Fitting a minibinder to a DUF4157 domain

How do you grip a surface that offers mostly rings and hydrocarbon? The site on this DUF4157 domain-containing protein from Oscillatoriales is built from helices and loops rich in aromatic and aliphatic side chains, with a few charges among them. A binder has to negotiate both the shape and the chemistry.

The target sequence: MLISRKVNLIGACLGFVTVGFGAFSNPMINPESHTCPDVQTIGGQICRGRVPKEMPEEAWGQFGAVAYQAAAEVMRGNNAEPQALTETQKEYLRPHFGDLVDRVEVVYNATLMEDWVAASFKINVGESNAQVYGNTIYIKKEMKEKDFEQLVLLSHELIHCQQHERLGSLGNFGYHYFKEYKKAGETYRNNQMEVEAFDFEKEFAEWLSKKMPGSYRPR

The starting binder, a 65-residue miniprotein: MVEFEQISDDEFVLAYYDKDDGKIYYYIWNKNGKLLSVNGEDATEEDKKKFKAVLVLFIVELFKN

Every structure and every change in binding here is computed, not measured. Each variant makes replacements in the template, the best binder so far, and is compared with it.

Problem: Is Y17L worth synthesizing, judging by its predicted binding?

Solution: Probably not; predicted binding looks unchanged. On the binder's second strand, Y17 has no steady partner. Leucine reaches the target's F24 and I29 as the pose shifts, but this nonpolar contact brings no clear benefit, so the template stays.

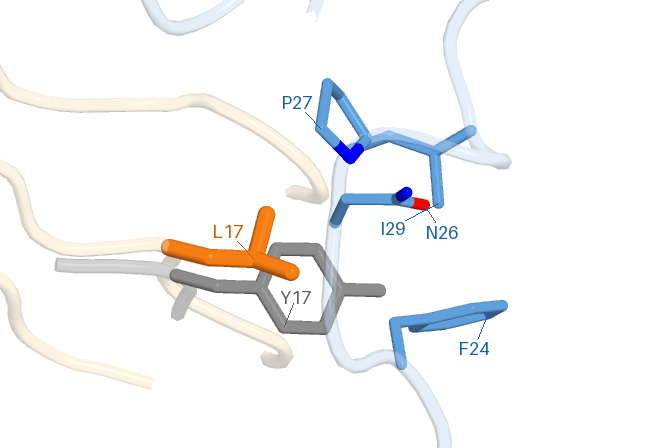
Y17L near target F24 and I29, with the old side chain in gray, the new one in orange and target residues in blue. Dashes in these pictures mark polar contacts in a single prediction; the discussion ignores those that don't recur across predictions.

Problem: Is F12Y better, worse or a tie?

Solution: A predicted tie. Either ring on the second strand rests against the target's A59 and Q62. The added hydroxyl finds no new partner, and the template keeps phenylalanine.

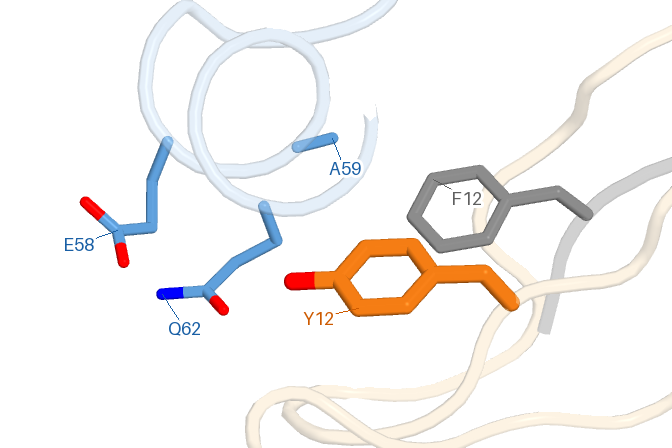
F12Y beside target E58, A59 and Q62.

Problem: Does Y16L+V60K sacrifice predicted binding strength?

Solution: Yes, predicted strength falls sharply. In the template, the binder's Y16 on the second strand touches target F121, while its helical V60 nestles among target M113, E114, V117 and V125. The variant cannot be placed reliably. Losing a ring or pushing a charge into mostly nonpolar surroundings could each be responsible.

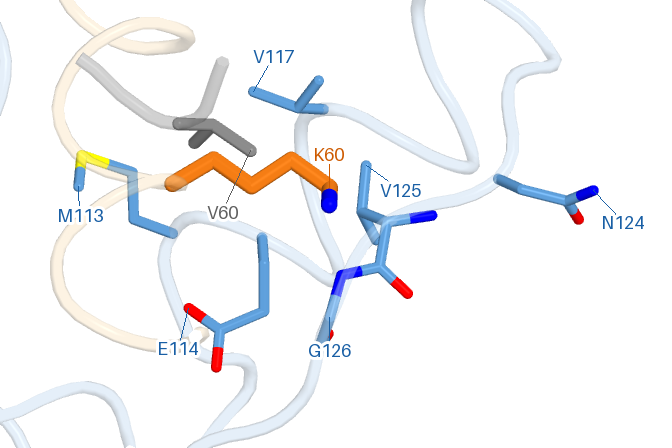
V60K laid onto the template's pose, near target M113, E114, V117 and V125.

Problem: Is F4L predicted to be affinity-enhancing, affinity-reducing or affinity-neutral?

Solution: Strongly affinity-enhancing, by prediction. On the first strand, phenylalanine meets the target's M55, A59, W60 and F63; leucine keeps only M55 and F63. Elsewhere, binder F12 gains target M55, while binder E5 and L55 lose target M55 and A67, respectively. A smaller hydrophobic side chain may simply fit better, even with fewer neighbours. This variant becomes the template.

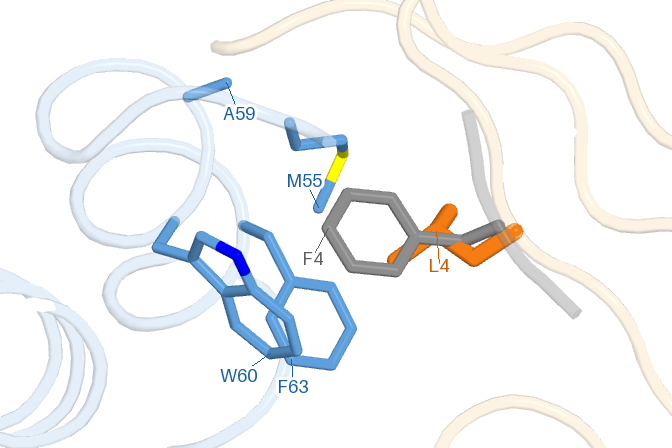
F4L among target M55, A59, W60 and F63.

Problem: Would L4R be worth making, going by its computed affinity?

Solution: No, it is predicted to bind far worse. Leucine's contacts with target M55 and F63 give way to a model with no dependable pose. Arginine is long and charged, a plausible mismatch for those oily neighbours. Leucine stays.

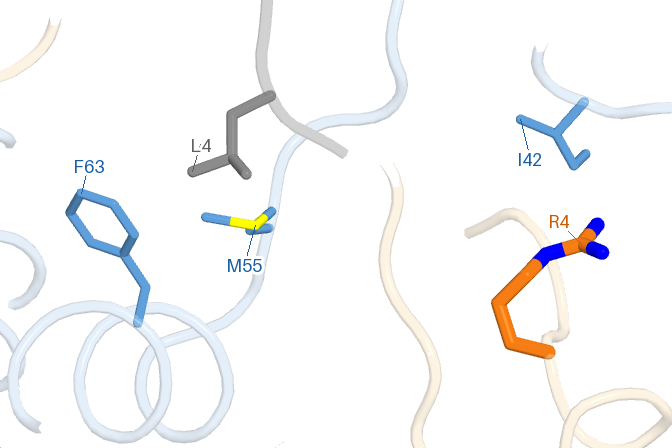
L4R laid onto the template's pose, near target I42, M55 and F63.

Problem: Which tag fits V60R: better, worse or tie?

Solution: Worse, by a wide predicted margin. Arginine keeps valine's contacts with target M113, E114 and V125, and even forms a salt bridge to E114. But it loses target V117, and the pose shifts. The ion pair apparently cannot pay for lodging a large side chain where a compact one sat, so valine remains.

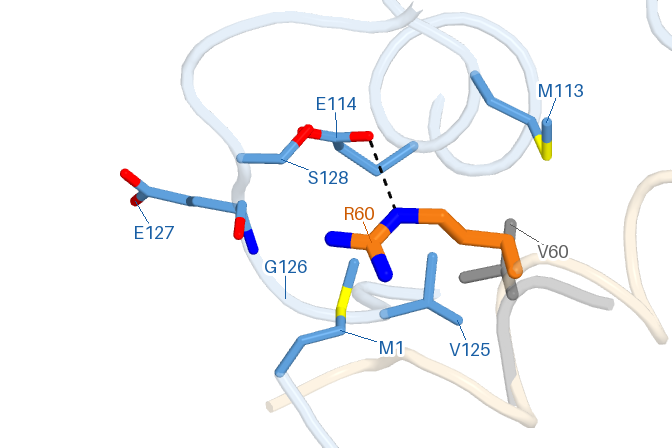
V60R with target M113, E114 and V125.

Problem: Is I59Q expected to give up binding strength?

Solution: Yes, predicted strength drops. Isoleucine on the binder's helix lies against target A67 and M113. Glutamine keeps A67, hydrogen-bonds to its backbone and reaches target F178, but loses M113. Stripping water from an amide in this nonpolar spot may cost more than the hydrogen bond returns. The template is unchanged.

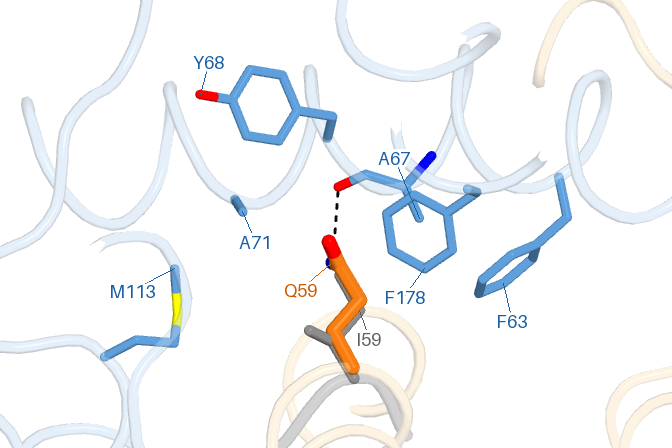
I59Q among target A67, M113 and F178.

Problem: How should L4A be categorised: enhancing, reducing or neutral?

Solution: Strongly affinity-reducing in the prediction. Alanine still touches target F63 but no longer reaches target M55, which binder Q6 also loses. Position 4 seems to need intermediate bulk, with a methyl too small and a phenyl ring too cumbersome. The template keeps leucine.

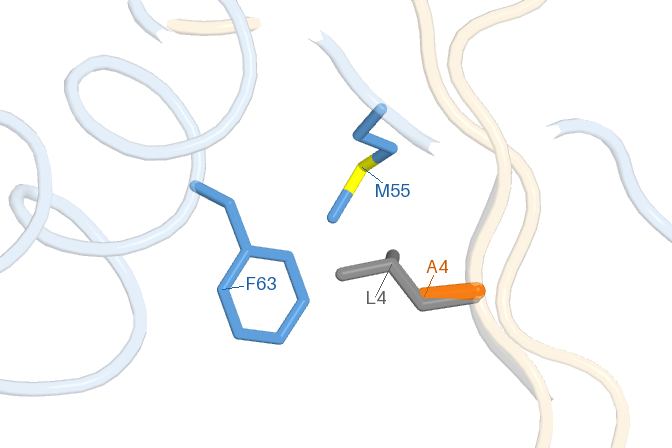
L4A beside target M55 and F63.

Problem: If higher predicted affinity is the goal, is V60I worth synthesizing?

Solution: No, it is expected to bind far worse. Valine sits among target M113, E114, V117 and V125, whereas the isoleucine variant finds no reliable placement. It adds just one carbon and no charge, which suggests that space is the constraint here and may account for arginine too. Valine stays.

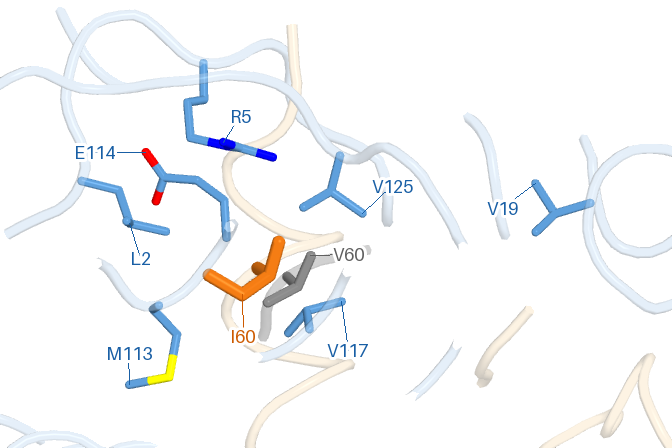
V60I near target M113, E114, V117 and V125.

Problem: Is A53E+I59M better, worse or a tie?

Solution: Better, as modelled. Both positions lie on the helix. Glutamate keeps alanine's contact with target W116 but loses F121. Methionine trades target M113 for F63, A71 and F178 while retaining A67. The pose shifts, bringing binder L55 onto target V66 and A67 and binder V56 onto A70, while binder K52 leaves V74. Flexible, nonpolar methionine plausibly suits this hollow, but neither replacement is tested alone, so the credit belongs to the pair. Both enter the template.

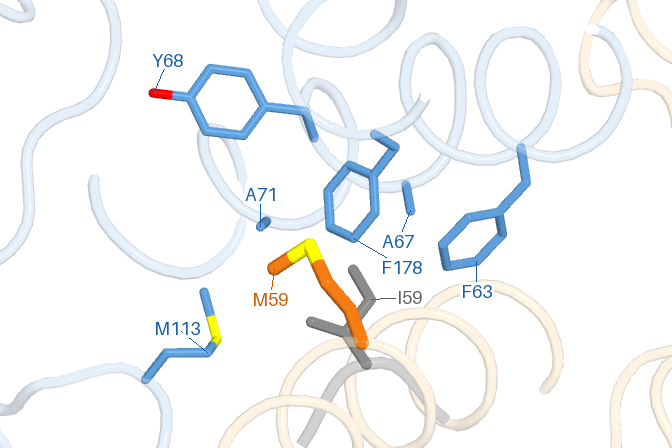
I59M among target F63, A67, A71, M113 and F178.

Problem: Does Y16F+L55F come at a cost in modelled binding strength?

Solution: Yes, a large predicted cost. The template has Y16 against target F121 and its helical L55 against target F63, V66 and A67. The variant's pose is too uncertain to read. A ring at 55 may crowd the target's helix, though the lost hydroxyl at 16 could also matter. Neither replacement is kept.

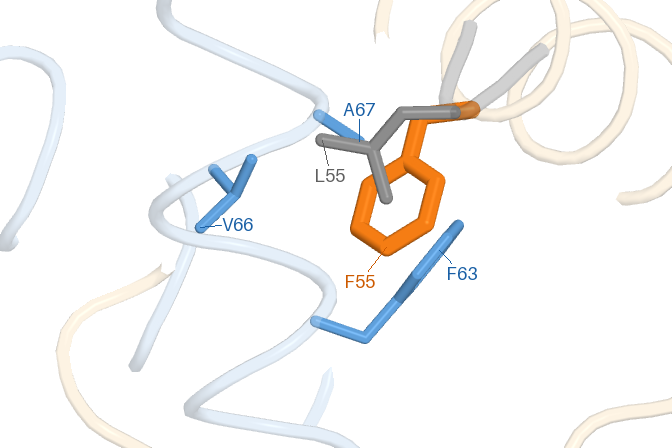
L55F near target F63, V66 and A67.

Problem: Is V2A computed to be affinity-enhancing, affinity-reducing or affinity-neutral?

Solution: The prediction is affinity-reducing. Neither side chain at this first-strand position makes a steady target contact, so direct contacts offer no explanation. The pose does shift, and binder L55 loses target V66 and A67, hinting at an indirect effect. Valine is retained.

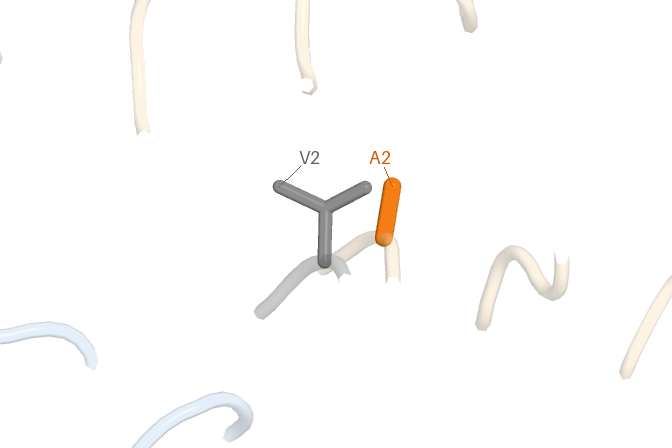
V2A, with no target residue close enough to be drawn.

Problem: Does its predicted binding make F58P worth pursuing?

Solution: No, it is expected to bind far worse. Phenylalanine lies against target W60 and F63; proline keeps only F63. As the pose shifts, binder L57 and M59 gain contacts, but binder L62 loses target W60 and F63, and the binder's own F63 loses target F178. Proline removes both the aromatic ring and a backbone hydrogen-bond donor, so it likely disturbs the helix as well as the packing. The template stands.

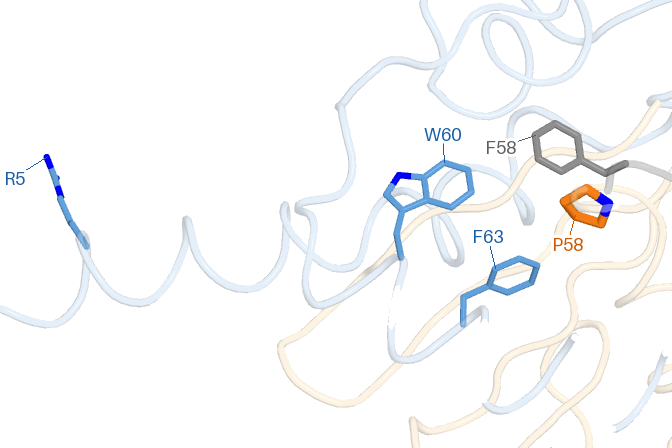
F58P beside target W60 and F63.

Problem: Should K64F be tagged better, worse or tie?

Solution: Better, the prediction says. At the end of the helix, lysine touches only target V125. Phenylalanine spreads across target E114, V125, G126 and E127. In the shifted pose, binder L57 gains target V117 and I123, while binder V60 releases E114 and V125. A flat ring may cover this loop more effectively than a flexible, charged chain. K64F joins the template.

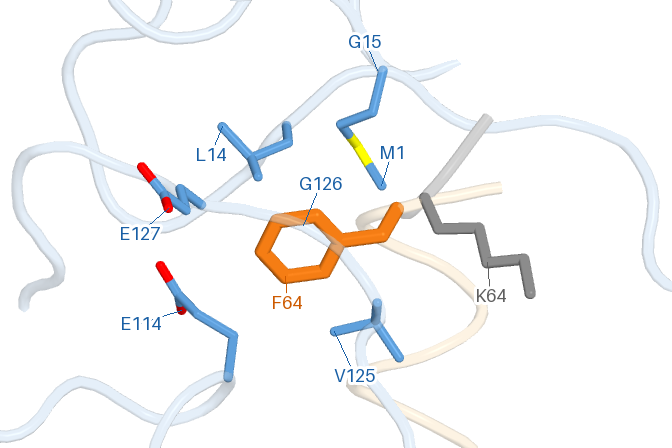
K64F with target E114, V125, G126 and E127.

Problem: Is F63Y predicted to sacrifice binding strength?

Solution: No, predicted strength is about preserved. The binder's F63 contacts target F16, Y177 and F178 and makes a backbone hydrogen bond with target G15. Tyrosine holds only Y177 and F178, which suggests that these aromatic contacts matter most. With no gain, phenylalanine stays.

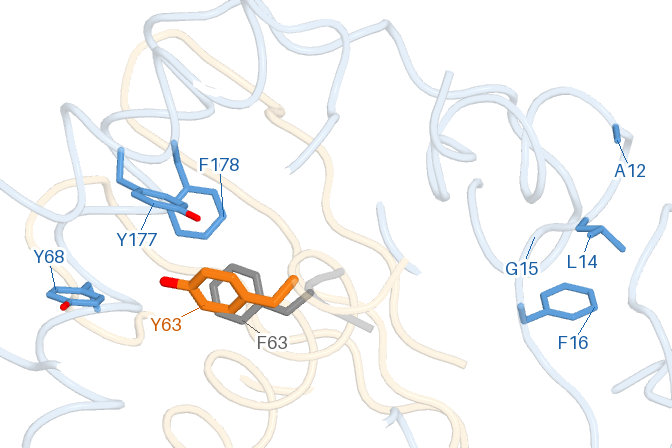
F63Y among target G15, F16, Y177 and F178.

Problem: Which category fits V54E: enhancing, reducing or neutral?

Solution: Affinity-reducing, as computed. Both side chains at this helix position touch target F121. Binder Y16 loses that same ring, and new contacts from binder E3, E5 and I24 do not rescue the variant. A carboxylate is probably a poorer neighbour for phenylalanine than valine is, so the replacement is dropped.

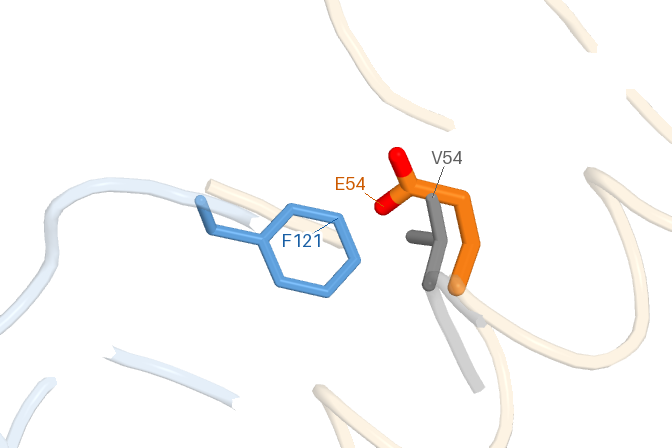
V54E beside target F121.

The best design is therefore F4L+A53E+I59M+K64F, with a confidently modelled interface and far better predicted binding than the start.

Its sequence: MVELEQISDDEFVLAYYDKDDGKIYYYIWNKNGKLLSVNGEDATEEDKKKFKEVLVLFMVELFFN

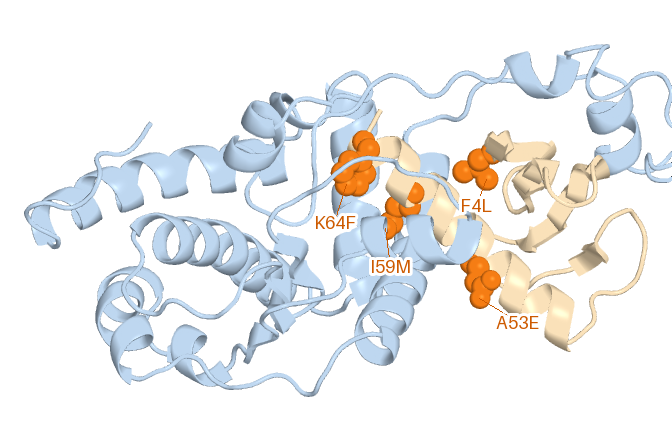
The final complex, with the target in pale blue, the binder in pale orange and side chains that differ from the start as orange spheres.

The predictions favor a largely nonpolar binder helix with carefully sized side chains. They prefer valine at 54 against target F121, phenylalanine at 58 against target W60 and F63, and compact valine at 60 against target M113 and V117. Methionine at 59, accompanied by glutamate at 53, reaches target A67, A71 and F178. Either phenylalanine or tyrosine serves at 63, beside target Y177 and F178, and phenylalanine at 64 covers the loop around target V125. On the strands, position 4 wants leucine against target M55 and F63.

The same predictions argue for keeping the binder's V2, and for caution with its Y16 and L55, which change only in paired variants. They disfavor charge at 4 or 54, an amide at 59, proline at 58 and extra bulk at 60, even when a replacement offers a new hydrogen bond or salt bridge.